Scientist: The target is a 4-fold beta flower domain-containing protein from Gammaproteobacteria, with this sequence: MKSVMSLDFYDMQHKPIAYTDDDEHLYAYCGRPLAYFHEGSVYSYPGLHLGFIANGYIRDNNGHIVLRTPESGGGSMKMWLLPPPPKGPKQMRYLKCRRRPKFYALMRLFQSKIPGDEFFS

The starting binder is a nanobody: EVQLVESGGGLVQPGRSLTLSCAASGFSIVFYTLGWYRQAPGKQRELVAAIFADSTYYADSVKGRFTISRDNAKNSIYLQMNSLRPEDTALYYCARFNPFNPDPEDNYWGQGTQVTVSS

In silico complex, binder last:
């Protein structure tokens, strides 16, 4: 009884950056695993807390928006989104190492200064 | 298409229990805030309980009696209602909403399920 849909994430310049289709792993469109989700948080595979995911947004550890889904920010934003590239074959995922403590951050409306394509480095 | 379908309402005696279910389709509940609202006749709709990840919220009027839960595999949320009182009588709605960006046009609602608590 699978109800999972693919979710595409866009930077604040409307470029497609990453997607998830399993509610667990975030992928670049080439198929490279970027990060994984756990209990409303985004972690690197070495276990570093990168930020938060909730309600159509991925936010950095300061609570600033890094990425968003098409439905976030209202319907008019959808007109400006660039089409995502084709999804390549998924590459082997890394092992999840011990998670480091998560941050507690205020949610903010301001855009992150970290570029979306550098968020996972 | 986002859909939320409630079930489990009915007529119960005071002090009894009832479990409401809400099956979601068209999206994964894992990354969204979902909850239960209720509206009694002549009253404003009120948030009863909400859940996101490990976090839950309860209105003061139901705290300690109601429990919200979710099952990600079934893409569903539940409301366990214990020690029901006549003032819990209402139409109960499942909803997906964003508590941090409250544009009501972005909320999704189910059809509602009636709960009636009476002798």
């Amino acid at each position: 009884m699978k109800s999972v849909m693919s979710l595409d994430f866009y930077d604040m310049q409307h470029k497609p950056i990453a997607y998830t289709d399993d509610d667990e792993h975030l992928y670049a469109y080439c198929g490279r695993p970027l990060a994984y989700f756990h209990e409303g948080s985004v972690y690197s595979y070495p276990g570093l807390h990168l930020g938060f995911i909730a309600n159509g947004y991925i936010r950095d550890n300061n609570g600033h928006i890094v990425l968003r889904t098409p439905e976030s920010g209202g319907g008019s934003m959808k007109m400006w989104l660039l089409p995502p590239p084709p999804k390549g074959p998924k590459q082997m995922r890394y092992l999840k190492c011990r998670r480091r403590p998560k941050f507690y951050a205020l949610m903010r409306l301001f855009q992150s200064k970290i570029p979306g394509d550098e968020f996972f480095s | 298409e986002v859909q939320l379908v409630e079930s489990g309402g009915g007529l119960v005696q005071p002090g009894r229990s009832l479990t409401l279910s809400c099956a979601a389709s068209g999206f994964s509940i894992v990354f969204y805030t979902l909850g239960w609202y209720r509206q009694a006749p002549g009253k404003q709709r009120e948030l009863v309980a909400a859940i996101f990840a490990d976090s839950t919220y309860y209105a003061d009027s139901v705290k300690g009696r109601f429990t919200i839960s979710r099952d990600n595999a079934k893409n569903s949320i539940y409301l366990q209602m214990n020690s029901l009182r006549p003032e819990d009588t209402a139409l109960y709605y499942c909803a997906r909403f964003n508590p941090f960006n409250p544009d009501p046009e972005d909320n999704y609602w189910g059809q509602g399920t009636q709960v009636t608590v009476s002798s």

All structures and binding outcomes here come from a prediction model, not from measurement.

Numbering sequentially along each chain, the first swap is phenylalanine 27 to aspartate, in the binder's CDR1 loop. What happens?

Colleague: Phe27 only grazes the target's Ser3 and Met5. The variant is predicted to bind worse, and it cannot be placed reliably on the target. The ring may support the loop's shape in a way that a small, charged side chain cannot. The start remains the parent sequence, the best design so far and the basis for the next variant.

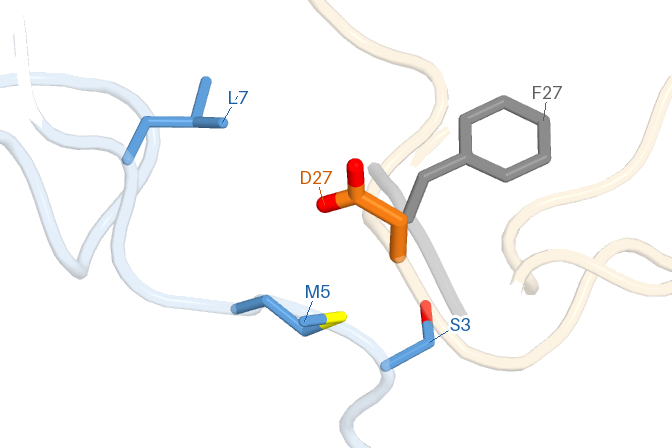
Phenylalanine 27 to aspartate is laid onto the parent's pose, with the old side chain gray, the new one orange, and target Ser3, Met5 and Leu7 blue. Here and below, any dashes link polar atoms that lie close in one sampled model; only those that persist from model to model count as bonds in the text.

Scientist: What about tyrosine 32 to valine, also in CDR1?

Colleague: Tyr32 rests against the target's Asn55. The predicted effect is negative, so tyrosine stays. No dependable binding position emerges, but valine is plausibly too short to cover Asn55 as the ring does.

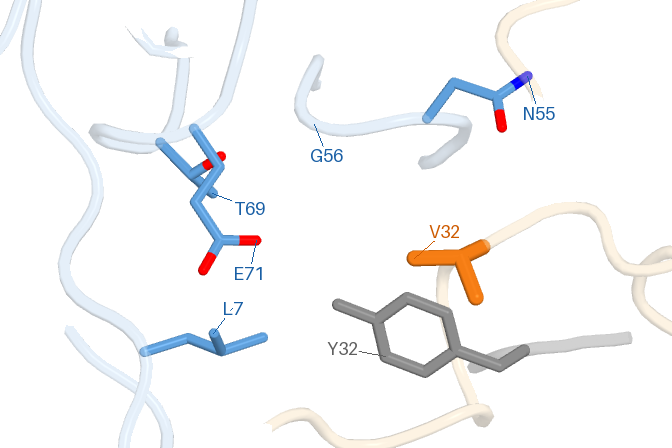
Tyrosine 32 to valine is shown with target residues including Asn55, Gly56 and Glu71.

Scientist: And valine 30 to isoleucine together with aspartate 54 to glycine?

Colleague: Val30 in CDR1 touches target Asp23, while Asp54 in CDR2 sits near the like charge of target Glu39. The modelled interface deteriorates, and neither swap is kept. The binder's placement is uncertain. Extra bulk at 30 or a looser backbone at 54 could outweigh any relief from repulsion.

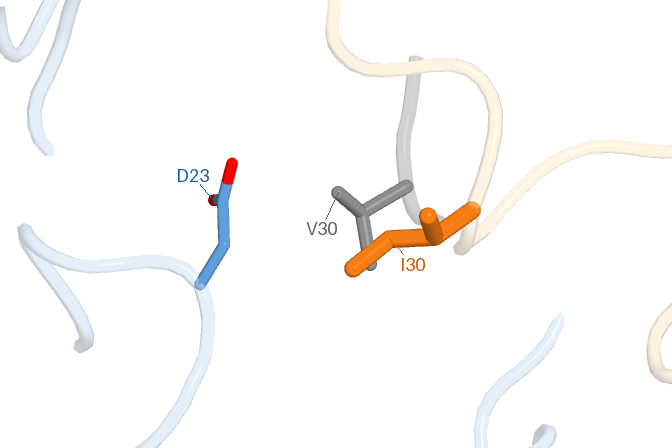
Valine 30 to isoleucine appears beside target Asp23.

Scientist: What does glycine 26 to aspartate do?

Colleague: Gly26 in CDR1 just brushes target Met5. Predicted binding is essentially unchanged, and the parent sequence stands. Aspartate makes the same faint contact, suggesting that this edge position has room for it but offers it no useful partner.

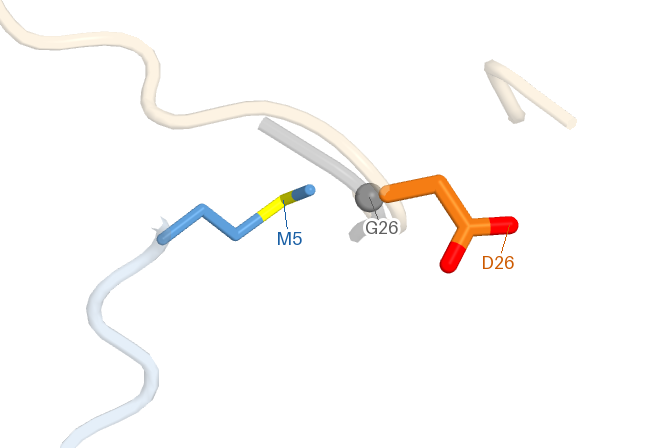
Glycine 26 to aspartate is drawn with target Met5.

Scientist: Suppose CDR1 takes both phenylalanine 27 to tryptophan and serine 28 to leucine?

Colleague: Phe27 skims the target's Ser3 and Met5, and Ser28 hydrogen-bonds to its Asp23. The pair is predicted to impair binding and is dropped. The new contacts are unclear. Leucine lacks the hydroxyl for that bond, a possible cause, though the larger ring at 27 may also fit poorly.

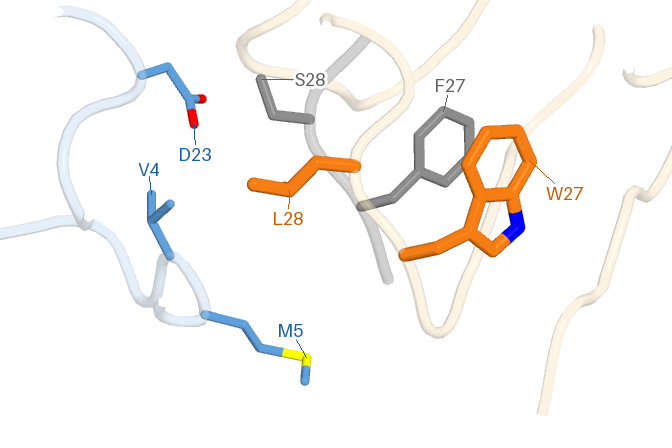
Phenylalanine 27 to tryptophan and serine 28 to leucine appear with target Val4, Met5 and Asp23.

Scientist: How does phenylalanine 97 to leucine fare, in CDR3?

Colleague: Phe97 has only marginal contact with target Asn55. This variant is predicted to bind worse, without a settled position on the target, so Phe97 stays. Such a light contact does not explain the loss.

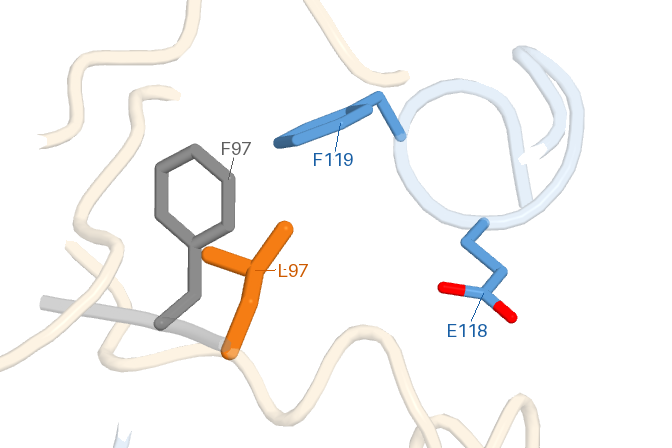
Phenylalanine 97 to leucine is shown with target Glu118 and Phe119.

Scientist: What about serine 28 to lysine with arginine 96 to histidine?

Colleague: Ser28 hydrogen-bonds to target Asp23, and Arg96 in CDR3 forms a salt bridge with target Glu71. The predicted effect is negative, leaving the parent sequence in place. There is no trustworthy arrangement to inspect. Lysine may be too long to replace serine, despite its complementary charge, and the shorter, mostly neutral histidine may not sustain the bridge.

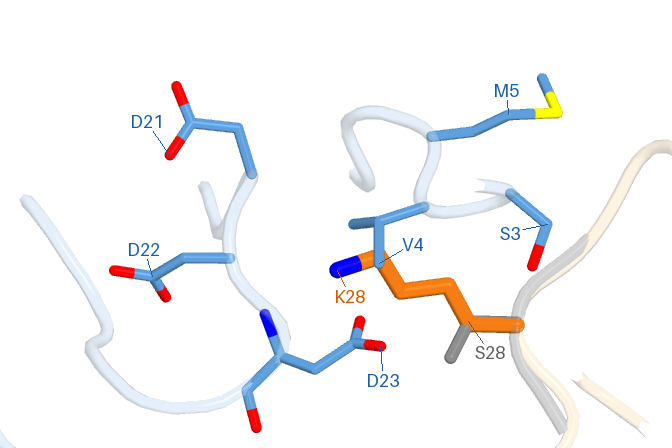
Serine 28 to lysine is laid onto the parent's pose near target Asp21, Asp22 and Asp23.

Scientist: And valine 30 to lysine alone?

Colleague: Val30 lies against target Asp23. The swap is predicted to impair binding and is not kept. The binding geometry is unresolved, but a compact side chain may matter more here than an opposite charge, which would also fit the isoleucine variant.

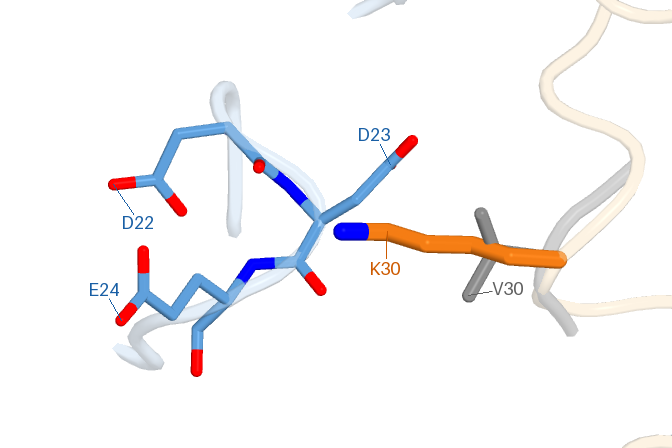
Valine 30 to lysine is overlaid on the parent's pose beside target Asp22, Asp23 and Glu24.

Scientist: What comes of phenylalanine 31 to tyrosine plus aspartate 54 to lysine?

Colleague: Phe31 in CDR1 nestles among the target's Leu7, Asp23, Phe37 and Ile53, and its backbone hydrogen-bonds to that of target Asn55. Asp54 is near target Glu39. The modelled interface deteriorates, so both swaps are discarded. The binder has no clear placement. Burying a hydroxyl in that largely hydrophobic patch could be costly, but the lysine's effect cannot be separated out.

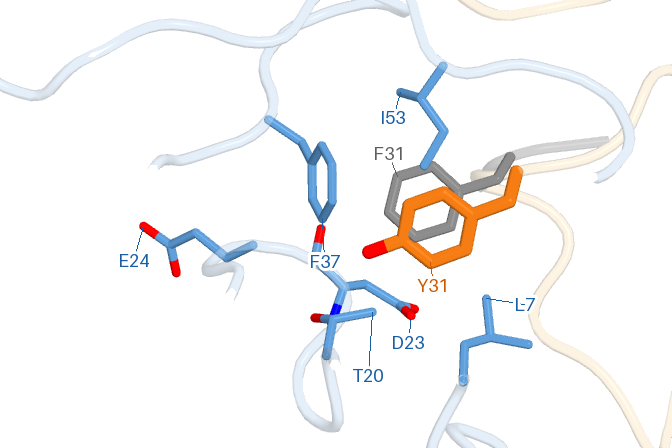
Phenylalanine 31 to tyrosine is laid onto the parent's pose among target Leu7, Asp23, Phe37 and Ile53.

Scientist: How about valine 30 to threonine with proline 99 to arginine?

Colleague: Val30 contacts target Asp23, and Pro99 in CDR3 lightly touches target Asn55. The variant is predicted to bind worse, so the parent sequence is still the start. Its contacts cannot be read reliably. Threonine adds polarity at a packing site and losing proline may loosen CDR3, so either could be responsible.

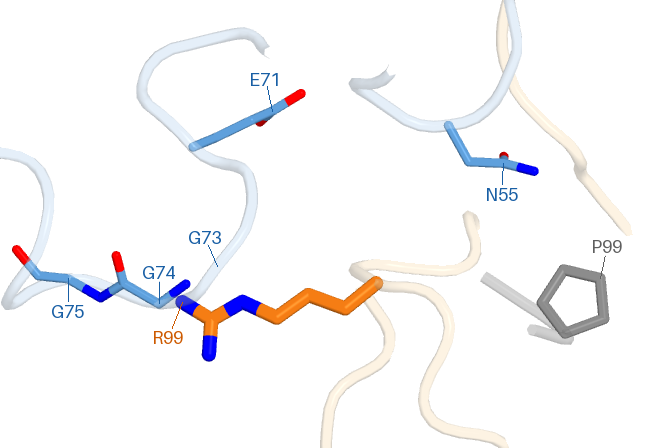
Proline 99 to arginine is overlaid on the parent's pose near target Asn55, Glu71 and Gly73 to Gly75.

Scientist: What happens with phenylalanine 100 to glutamate?

Colleague: Phe100 in CDR3 has no consistent contact with the target. The modelled interface improves greatly, and this variant becomes the parent sequence. The binder shifts its position, and Glu100 settles against target Met107. Trading an unengaged ring for a flexible, charged side chain may let CDR3 seat better, though with the whole binder moving, the gain need not come from that contact alone.

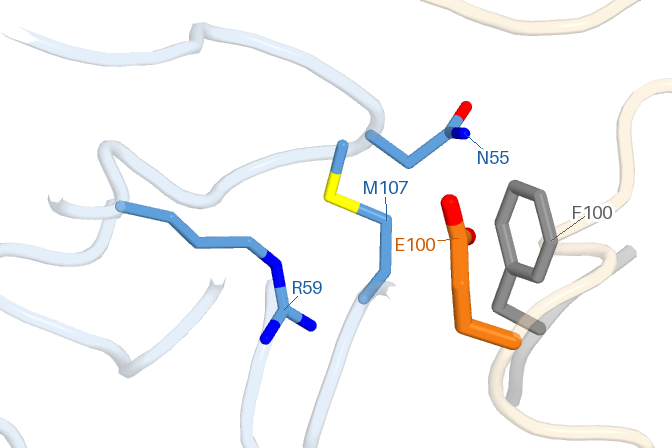
Phenylalanine 100 to glutamate is shown with target Asn55, Arg59 and Met107.

Scientist: On that background, what does phenylalanine 52 to histidine do?

Colleague: Phe52 in CDR2 lies over the target's Gly40 and Ala54. The predicted effect is strongly negative, and phenylalanine stays. The variant finds no dependable position. Those small target residues probably offer a flat surface that suits a hydrophobic ring better than a smaller, polar one.

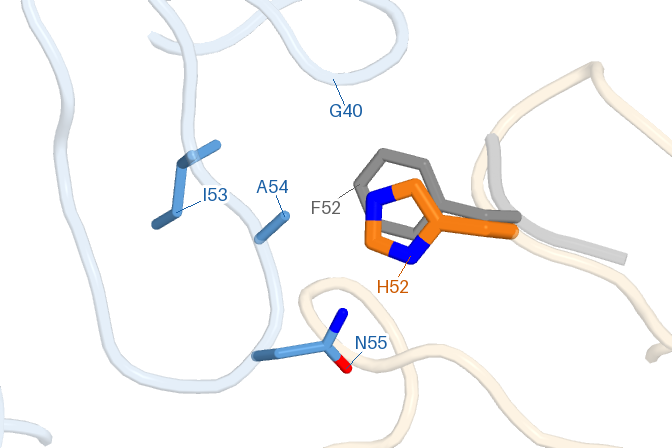
Phenylalanine 52 to histidine appears with target Gly40, Ile53, Ala54 and Asn55.

Scientist: And aspartate 54 to glycine with tyrosine 57 to asparagine, both in CDR2?

Colleague: In this parent sequence, Asp54 touches the like-charged target Glu39 and forms a salt bridge with target Lys102. The binder's Tyr57 makes no lasting contact. Together the swaps are predicted to impair binding, so neither is retained. Neither new residue engages the target. Losing the aspartate's contacts may cost more than removing the repulsion gains, although the tyrosine could also matter within the binder.

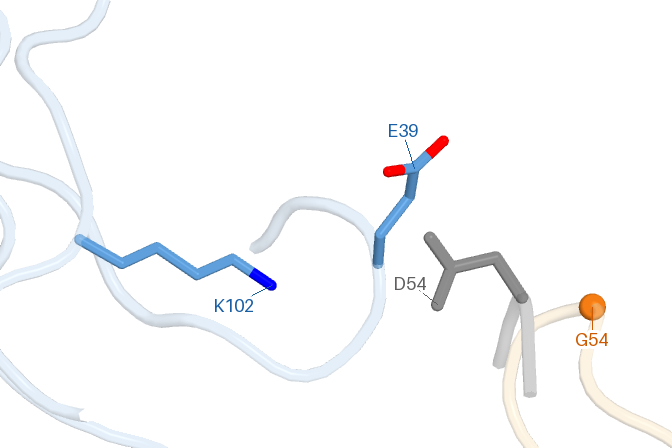
Aspartate 54 to glycine is drawn with target Glu39 and Lys102.

Scientist: What about phenylalanine 31 to glutamate?

Colleague: Phe31 now sits against the target's Asp23, Phe37 and Ile53, keeping its backbone bond to Asn55. The modelled interface deteriorates sharply, and the swap is dropped. The binder's position becomes uncertain. Glutamate would likely put a negative charge against hydrophobic side chains and beside an acidic one.

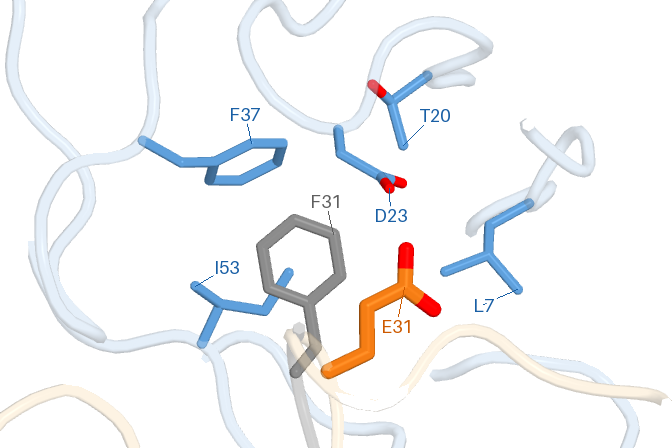
Phenylalanine 31 to glutamate is laid onto the parent's pose near target Asp23, Phe37 and Ile53.

Scientist: And glycine 26 to serine combined with phenylalanine 31 to asparagine?

Colleague: Gly26 grazes target Met5, and Phe31 occupies that same patch. This variant is predicted to bind far worse, so the parent sequence holds. No reliable complex emerges. Since position 26 tolerates aspartate in an earlier variant, the polar asparagine is the likelier cause, though it is not isolated here.

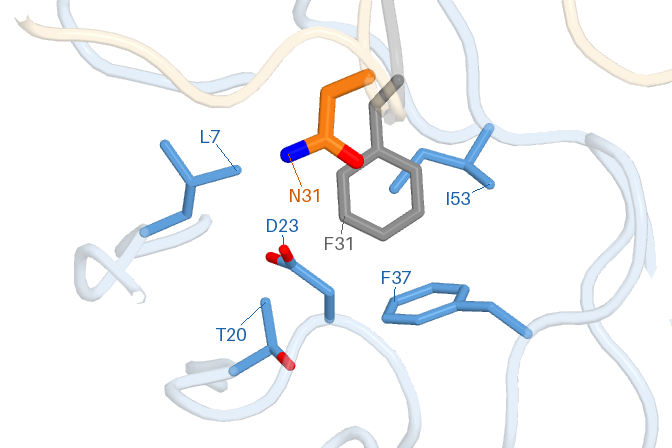
Phenylalanine 31 to asparagine is overlaid on the parent's pose beside target Asp23, Phe37 and Ile53.

Scientist: What about phenylalanine 31 to leucine with aspartate 103 to asparagine?

Colleague: Phe31 again meets target Asp23, Phe37 and Ile53, while Asp103 in CDR3 has no stable target partner. The pair is predicted to improve binding, and both swaps join the parent sequence. Leu31 keeps those contacts and the backbone bond to target Asn55, while Asn103 stays unengaged. Hydrophobic character thus seems sufficient at 31, without a ring. The contacts do not explain the gain or show which swap supplies it.

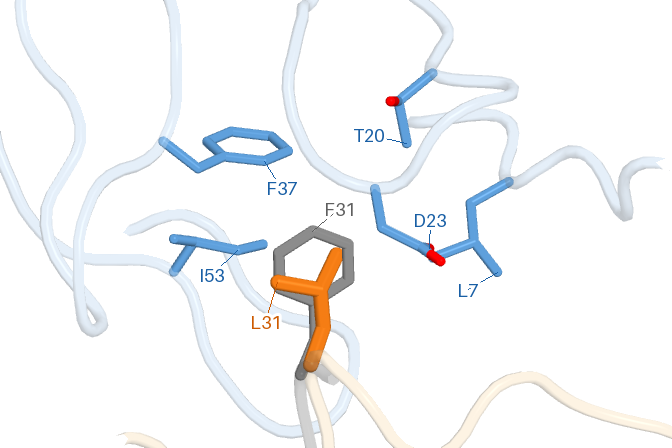
Phenylalanine 31 to leucine is shown with target residues including Asp23, Phe37 and Ile53.

Scientist: How do asparagine 101 to aspartate and asparagine 103 to histidine fare together?

Colleague: In CDR3, Asn101 hydrogen-bonds to the target's Tyr57, and Asn103 has no regular partner. The predicted effect is positive, and both are carried forward. Asp101 keeps that bond and also presses against target Tyr57 and Leu109, while His103 lies on target Gly73 and Gly74. The binder's Glu105 now touches Gly74 too, and its Asp106 hydrogen-bonds to that glycine's backbone, although Arg96 loses its salt bridge to target Glu71. Broader CDR3 contact probably outweighs that loss, but neither swap can take sole credit.

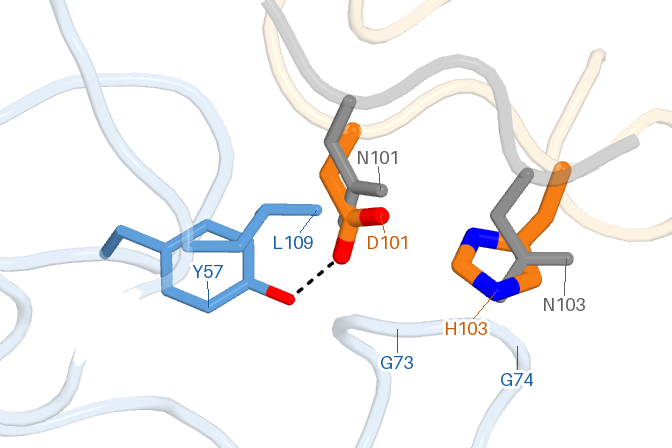
Asparagine 101 to aspartate and asparagine 103 to histidine appear with target Tyr57, Gly73, Gly74 and Leu109.

Scientist: Which design is best overall?

Colleague: That last variant, which is predicted to bind far better than the start and has a confidently modelled interface. It carries Leu31, Glu100, Asp101 and His103: EVQLVESGGGLVQPGRSLTLSCAASGFSIVLYTLGWYRQAPGKQRELVAAIFADSTYYADSVKGRFTISRDNAKNSIYLQMNSLRPEDTALYYCARFNPEDPHPEDNYWGQGTQVTVSS

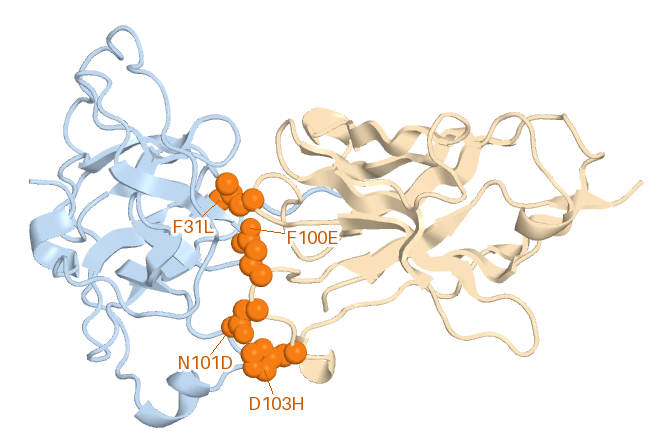
The whole final complex shows the target in pale blue and the binder in pale orange, with side chains that differ from the start as orange spheres.

Scientist: So what does this target want from a binder?

Colleague: The predictions favor a hydrophobic side chain at binder position 31, leucine or phenylalanine, against target Phe37 and Ile53, and a nonpolar ring at 52 over target Gly40 and Ala54. Compact Ser28 and Val30 suit target Asp23. The target's Asn55 is a hub, hydrogen-bonded by the binder's Thr33 and the backbone of Leu31, and flanked by its Tyr32 and Asn98.

In CDR3, they favor glutamate at 100, which in the final design touches target Met107 and forms a salt bridge with target Arg59. Aspartate at 101 and histidine at 103 are favored as a pair, spreading the loop across the target's Tyr57, Leu109, Gly73 and Gly74.

They most strongly disfavor charged or polar replacements at 31 and histidine at 52. They also argue against lysine at 30, despite the nearby acid, and against shrinking Tyr32 to valine. Even Phe27 and Phe97, which scarcely reach the target, are predicted to be worth keeping.